# Antibody Fv variants against a bacterial ABM domain protein

The target was a bacterial protein containing an ABM (antibiotic biosynthesis monooxygenase) domain. The site occupied by the Fv combined an alanine-rich helical face with an adjoining loop and nearby strand residues.

Target sequence: MSQFAIFVTIKLKPGNTDAFRALILENAEAAIRDEEVCQQFQVLNDESDPDTFFFYEVYTDAAGLDKHRETPHYQKYIAASDAMIADRNIQRCTLDAVNLKG

Starting Fv: VH: QVQLVQSGAEVKKPGASVKVSCKASGYTFTLAFIHWVRQAPGQGLEWMGYILTSVGFTKYHQNFKDRVTMTRDTSISTAYMELSRLRSDDTAVYYCARQDLKPDSNNALDYWGQGTTVTVSS VL: DIVMSQSPSSLSASVGDRVTITCKSSQSLYYSFDKENYLAWYQQKPGKSPKLLIYWASDLESGVPDRFSGSGSGTDFTLTISSLQPEDFATYYCQQVYNNFTFGQGTKLEIK

Modelled complex:
Amino acid sequence: MSQFAIFVTIKLKPGNTDAFRALILENAEAAIRDEEVCQQFQVLNDESDPDTFFFYEVYTDAAGLDKHRETPHYQKYIAASDAMIADRNIQRCTLDAVNLKG
Amino acid sequence: QVQLVQSGAEVKKPGASVKVSCKASGYTFTLAFIHWVRQAPGQGLEWMGYILTSVGFTKYHQNFKDRVTMTRDTSISTAYMELSRLRSDDTAVYYCARQDLKPDSNNALDYWGQGTTVTVSS
Amino acid sequence: DIVMSQSPSSLSASVGDRVTITCKSSQSLYYSFDKENYLAWYQQKPGKSPKLLIYWASDLESGVPDRFSGSGSGTDFTLTISSLQPEDFATYYCQQVYNNFTFGQGTKLEIK
């Protein structure tokens, strides 16, 4: 049975790139450290538009995402970052394959 | 009512350090940036940097990057700015100011501390 | 850094005059997504801390008299005082709040 993934696109309001990065990196690190259901949390920043971020998140199932959103670290992240975000899009995905070196 | 109350005036010699405090009240301290801005006698406002109080992330202007440290203590709603290796041209009034993180916030500095005069003289 | 240039550096005017202060940025402060200009204006009276007057180039902060107005877009901005009052003696600063938060050099307004 395939794992559950989301692909998140974030467009920021001006002046928030570095502060937002600090917030999401803390959330992503805590997610991997503290949540058994969170298998990957990749944070990407668009090279041509610094105000755009992408997250690639993998959970054991869709309920894992719901558990992530209940954590103290997610709540801290969203409370501080929500005002920085101009637009958010979330694509829900089935993870068909994982191709990692090593 | 939002207030930012700063520590008192300081007199320092060249080469020393100074640490200015900024105690916040009347809002949720972790839902803001605290900026530091200085003003030399007879001169304009100079942005030094900010701290995102929730996580302690800092951004410093290039002119201060090697000498400034901004910290905070969320348990007492207080931000700090420390400037090291002081020179005579660091003589200025140092302000803290709030950038609010509410949903319709506009990046402007809506509340300012009263200022802290730092005098650097031999 | 986005460079902010204010004009004039100082001026004298009489009570009741219309006063205009300009501010130019070295790059656009307009954000097309929310259609706002990320420019603020501050008033600083002698011996006091700055006070926010205007945000988003044209929006008055709560408690600011309506004789103050802001206008402009992109790189060119104007602060106007429609009928100068004695308490308006101050130095005025623009600030870009788009990136790295730089200030203009200030405009000193003396009332005669």
């Amino acid at each position: 049975m395939s794992q559950f993934a989301i692909f998140v696109t974030i467009k920021l309001k001006p002046g928030n790139t570095d502060a937002f990065r600090a917030l999401i990196l803390e959330n992503a690190e805590a997610a991997i450290r503290d949540e058994e259901v969170c298998q990957q949390f990749q944070v990407l920043n668009d090279e041509s538009d610094p105000d755009t971020f992408f997250f690639y998140e993998v959970y054991t199932d869709a309920a894992g995402l719901d558990k992530h959103r209940e954590t103290p670290h997610y709540q801290k992240y969203i409370a501080a970052s929500d005002a920085m975000i101009a637009d958010r899009n979330i694509q829900r995905c089935t993870l068909d394959a994982v191709n990692l070196k090593g | 009512q939002v207030q930012l109350v700063q520590s008192g005036a300081e007199v320092k010699k060249p080469g020393a350090s100074v640490k200015v405090s900024c105690k916040a009240s009347g809002y949720t301290f972790t839902l803001a940036f605290i900026h530091w801005v200085r003003q030399a006698p007879g001169q304009g406002l100079e942005w030094m940097g900010y701290i995102l109080t929730s996580v302690g992330f800092t951004k410093y202007h290039q002119n201060f990057k090697d000498r400034v440290t901004m910290t905070r203590d969320t348990s007492i709603s207080t931000a700090y700015m420390e400037l090291s290796r002081l020179r005579s041209d660091d003589t200025a009034v140092y302000y803290c100011a709030r950038q609010d993180l509410k949903p319709d916030s506009n990046n402007a500095l809506d509340y300012w501390g009263q200022g802290t005069t730092v005098t650097v003289s031999s | 850094d986005i460079v902010m240039s204010q004009s004039p550096s100082s001026l004298s005017a009489s009570v009741g005059d219309r006063v205009t202060i300009t501010c130019k940025s070295s790059q656009s402060l307009y954000y097309s997504f929310d259609k706002e200009n990320y420019l603020a204006w501050y008033q600083q009276k002698p011996g006091k801390s700055p006070k926010l007057l205007i945000y988003w180039a044209s929006d008055l902060e709560s408690g600011v008299p309506d004789r103050f107005s802001g206008s402009g877009s992109g790189t060119d901005f104007t602060l106007t005082i429609s009928s100068l009052q004695p308490e308006d003696f101050a130095t005025y600063y623009c600030q870009q709040v788009y990136n790295n938060f730089t200030f203009g050099q200030g405009t000193k307004l003396e009332i005669k």

The helical face included A19, A22, L23, A79, A83 and M84, while the loop ran from K13 to G15, beside K11, L12 and A86. Target residues carry no prefix, H: and L: mark the binder's heavy and light chains, and numbering is sequential along each chain.

All structures and effects on binding were computed, and none was measured. Each step made one substitution in the template, the best design up to that point.

## CDR-L3, CDR-H2 and the base of CDR-H3

Step 1 was L:Y98→H in CDR-L3, where the tyrosine lay against P14 and formed a backbone-to-backbone hydrogen bond with G15. Predicted affinity was essentially unchanged, and the starting design remained the template. Histidine preserved both interactions, suggesting that a smaller, more polar ring served about as well beside the proline.

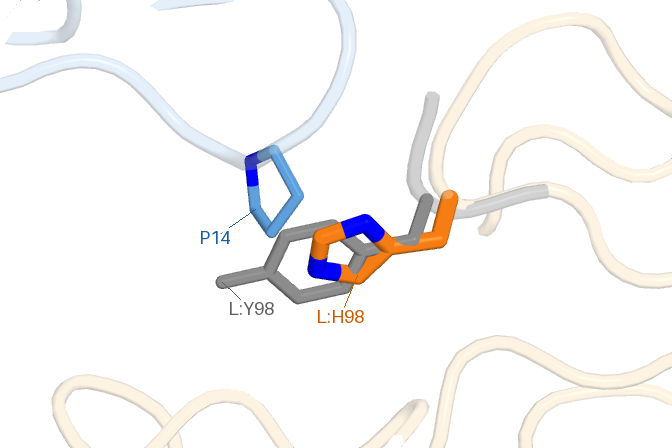
L:Y98→H beside P14, with the old side chain in gray, the new one in orange and the target in blue. Each close-up shows one of several predicted models, with close polar atoms joined by dashes; a bond that most other predictions lack is treated as absent in the text.

Step 2, H:D110→A, removed a negative charge from the base of CDR-H3, where the aspartate had no consistent contact with the target. The calculation was indifferent, so aspartate was retained. Alanine made no lasting contact either, which probably explains the lack of effect.

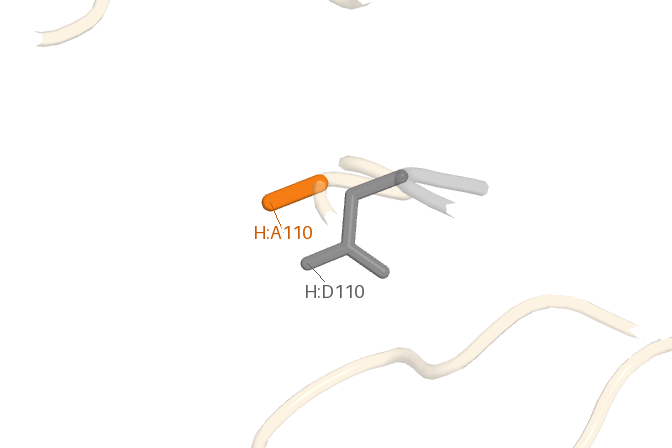
H:D110→A, with no target residue near enough to be drawn.

In step 3, H:F57→D replaced a CDR-H2 ring that covered D18, A19 and A22 on the helical face. The substitution was predicted to impair binding and was dropped. The variant could not be placed reliably on the target, so its contacts were unknown. A carboxylate would plausibly cover the two alanines poorly and be repelled by D18.

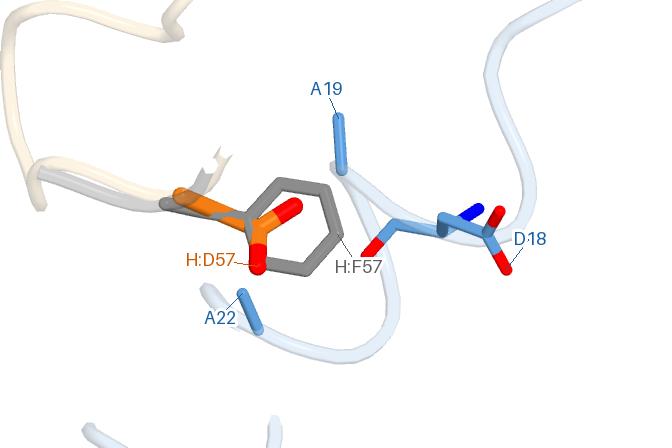
H:F57→D with target residues D18, A19 and A22.

Step 4, L:Y98→G, removed the whole side chain that rested on P14. Predicted affinity held about level, and the template stayed as it was. Glycine kept the backbone bond to G15 without packing on the proline. Elsewhere, H:S54 gained a backbone hydrogen bond to K76, and L:Y31 lost contact with K13. The tyrosine ring appeared dispensable, although these other shifts could have masked a cost.

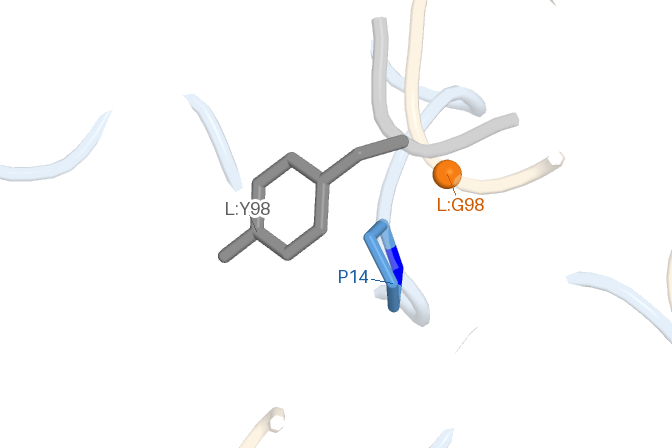
L:Y98→G next to target residue P14.

Step 5 made H:L52→I in CDR-H2, at a leucine seated against A19, L23 and M84. Predicted affinity decreased sharply, and leucine was kept. No dependable binding arrangement emerged for the variant. Because the two isomers are similarly hydrophobic, shape was the likely cause: isoleucine branches next to the backbone, which may have crowded the loop or spoiled the fit between the helices.

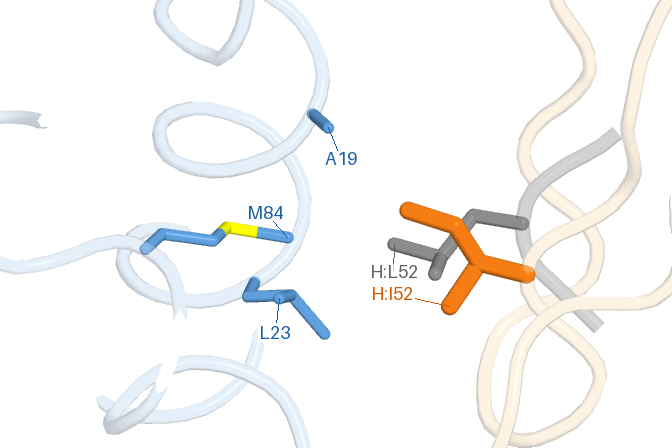
H:L52→I facing target residues A19, L23 and M84.

Step 6, L:Y98→L, put an aliphatic side chain in place of the ring beside P14 and G15. It was neither favored nor disfavored by the calculation and was not adopted. Leucine touched P14 and maintained the bond to G15. That bond, shared by every residue tried here, uses only backbone atoms, which may account for the position's tolerance.

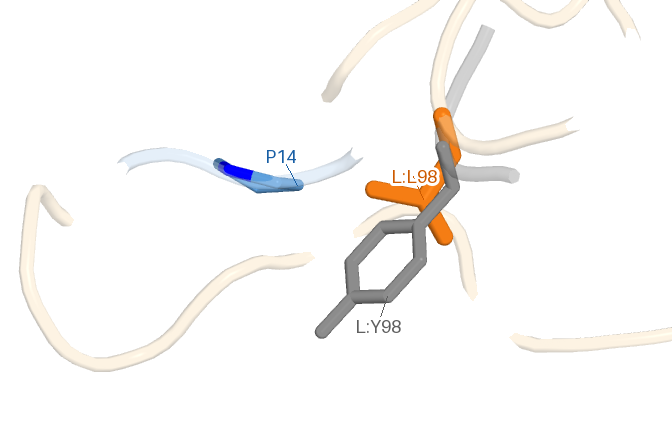
L:Y98→L alongside target residue P14.

## CDR-H3 and the helical face

Step 7 was H:N107→F in CDR-H3, where the asparagine had hydrogen-bonded to the backbone of P14. Predicted affinity increased, and this variant became the template. The phenylalanine gave up that bond and lay against K13, N16 and A83, while H:S54 gained a backbone hydrogen bond to K76. The ring probably helped by bridging the target's loop and a helix, burying more surface than the small amide could. The H:S54 bond had also appeared in step 4 without a net benefit, making it the less likely explanation.

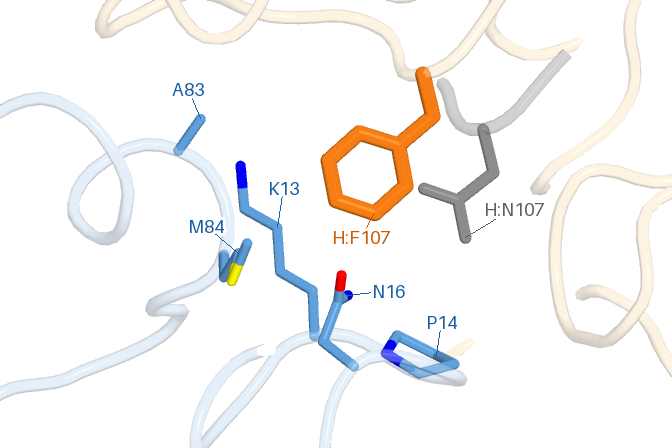
H:N107→F among target residues K13, P14, N16, A83 and M84.

In step 8, H:L52→R introduced a long, charged side chain where leucine met A19, L23 and M84. The calculation strongly disfavored it, and it was discarded. The modelled complex was too uncertain to assign contacts. Arginine presumably fitted this patch poorly, as isoleucine seemed to, with the added cost of carrying a charge into nonpolar surroundings.

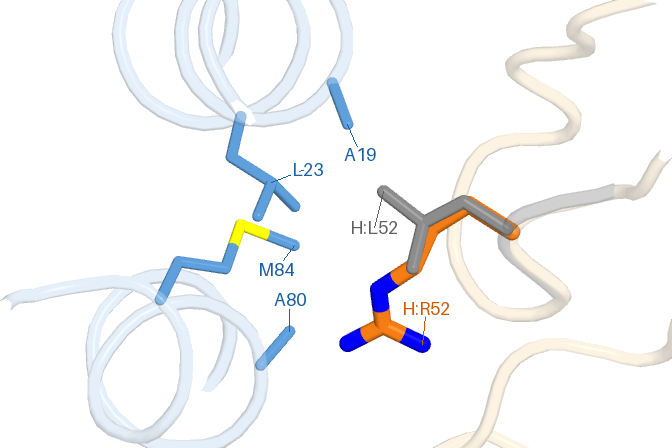
H:L52→R laid onto the template's pose, with target residues A19, L23, A80 and M84.

## CDR-L1 at the loop and CDR-H2 on the helices

Step 9, L:D34→E, lengthened an acidic CDR-L1 side chain that only grazed K13. Predicted affinity decreased, so the aspartate stayed. Glutamate packed against K13 and formed a salt bridge with it, and H:L101 shifted from A80 to A83. These contacts did not explain the loss, although exposed salt bridges often repay little of the cost of desolvating and ordering two flexible side chains.

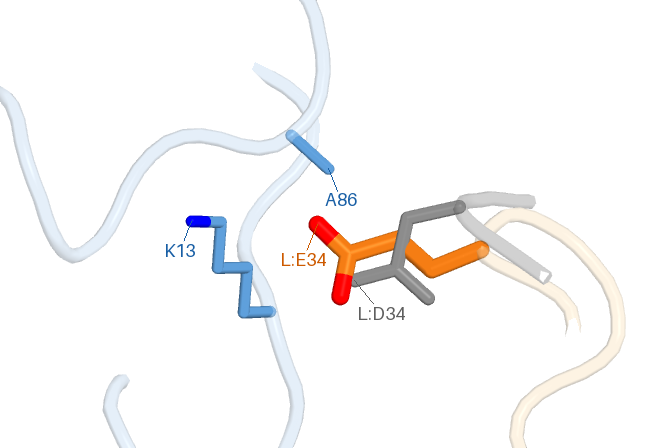
L:D34→E near target residues K13 and A86.

Step 10 used H:F57→V to shrink the side chain over D18, A19 and A22 while keeping it nonpolar. It was predicted to impair binding and was set aside. Valine reached the two alanines but no longer D18. In the light chain, L:Y31 gained packing on L12, and L:F33 lost A86 and D87. Taken with step 3, this suggested that the position needed the breadth of the ring as well as its hydrophobicity.

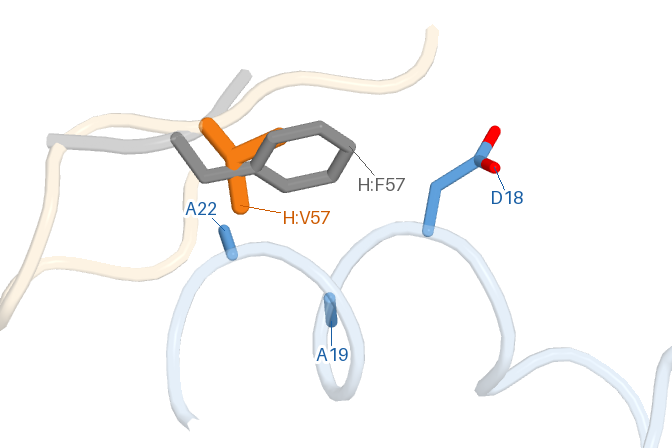
H:F57→V over target residues D18, A19 and A22.

Step 11, L:Y38→F, took the hydroxyl off a CDR-L1 tyrosine that leaned on P14. The substitution was disfavored by the calculation, leaving the template unchanged. Phenylalanine still met P14, and L:D34 now packed against K13, so the contacts offered no clear cause. The hydroxyl may have supported the antibody's own loop structure.

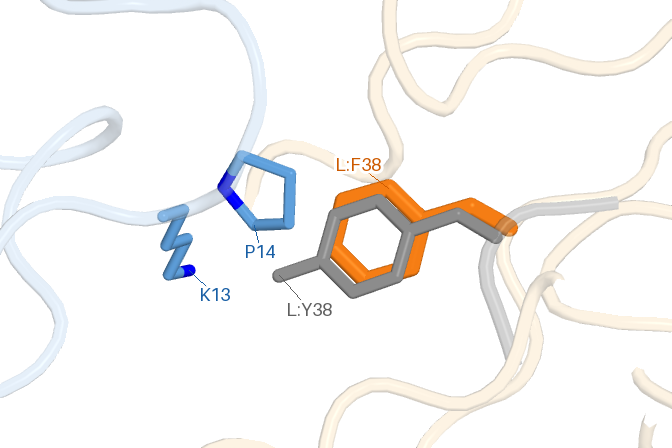
L:Y38→F beside target residues K13 and P14.

Step 12 repeated H:L52→I at the leucine contacting A19, L23 and M84, this time in the template carrying H:F107. A large decrease in predicted affinity followed, and leucine again stayed. As in step 5, the Fv had no trustworthy placement. The added CDR-H3 packing apparently could not compensate for a change of shape here.

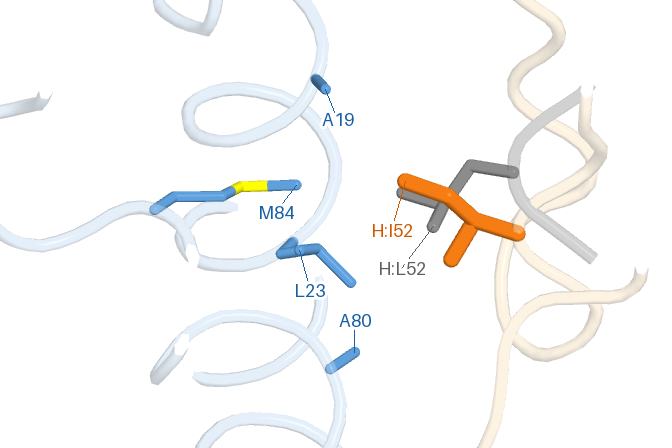
H:L52→I with target residues A19, L23, A80 and M84.

## The strand residues and the CDR3 loops

Step 13 made L:F33→L in CDR-L1, where the ring had touched K11, A86 and D87. This was predicted to improve binding and was carried into the template. Leucine retained K11 and A86 and no longer reached D87. A smaller aliphatic group may have fitted better against the alanine and the hydrocarbon stem of the lysine, while leaving the aspartate freer to remain hydrated.

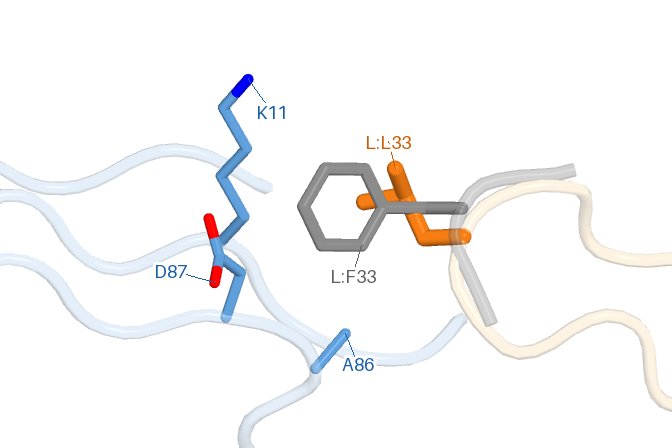
L:F33→L near target residues K11, A86 and D87.

Step 14, L:N100→S, shortened a polar CDR-L3 residue that had no persistent partner on the target. Little changed in predicted affinity, and the asparagine was kept. Serine likewise found no steady partner, consistent with a position that contributed little directly to the interface.

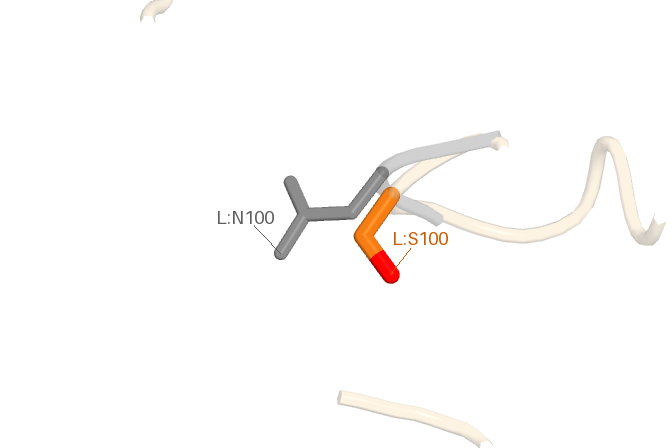
L:N100→S, with no target residue within drawing distance.

Step 15 was H:K102→G, which removed a CDR-H3 lysine side chain at a position in only marginal contact with A83. The calculation favored it, and it entered the template. Glycine also just brushed A83. Its neighbor H:L101 lost contact with A80, and the backbone bond between L:Y98 and G15, absent from the preceding template's model, returned. With no new contact at the position itself, the benefit was probably indirect. Glycine may have let the loop settle more easily, or removing a positive charge may have eased the approach to K13.

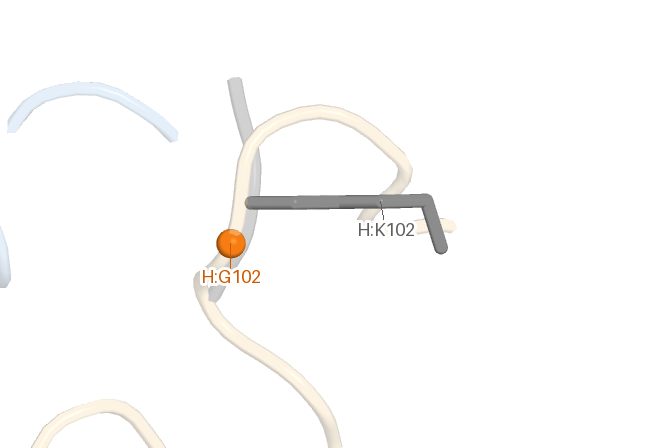
H:K102→G, with no target residue close enough to be shown.

## The whole interface

The highest-ranked variant was H:N107→F + L:F33→L + H:K102→G. The calculation strongly favored it over the starting Fv, and its interface was predicted with confidence.

Final Fv: VH: QVQLVQSGAEVKKPGASVKVSCKASGYTFTLAFIHWVRQAPGQGLEWMGYILTSVGFTKYHQNFKDRVTMTRDTSISTAYMELSRLRSDDTAVYYCARQDLGPDSNFALDYWGQGTTVTVSS VL: DIVMSQSPSSLSASVGDRVTITCKSSQSLYYSLDKENYLAWYQQKPGKSPKLLIYWASDLESGVPDRFSGSGSGTDFTLTISSLQPEDFATYYCQQVYNNFTFGQGTKLEIK

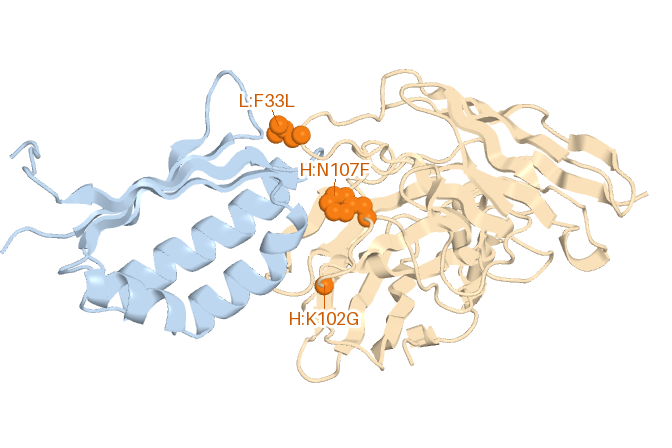
The final complex, with the target in pale blue, the binder in pale orange and the side chains that differ from the start as orange spheres.

On the helical face, the predictions favored nonpolar side chains of particular shapes: leucine at H:52 against A19, L23 and M84, and a broad aromatic ring at H:57 over D18, A19 and A22. H:L31, H:F33, H:V55 and H:L101 completed this surface, and H:S54 bonded to K76, but none of these was varied.

Around the loop and strands, the predictions favored phenylalanine at H:107 against K13 and N16, tyrosine at L:38 on P14, and leucine at L:33 against K11 and A86. Glycine was preferred to lysine at H:102. The untested L:Y31 hydrogen-bonded to the backbone of L12, while L:98 held G15 through its own backbone and accepted very different side chains.

The substitutions most disfavored by the calculation were the β-branched isoleucine and the charged arginine at H:52. It also argued against a small or acidic residue at H:57, against removing the L:Y38 hydroxyl, and against extending L:D34 to glutamate, despite the salt bridge that this created.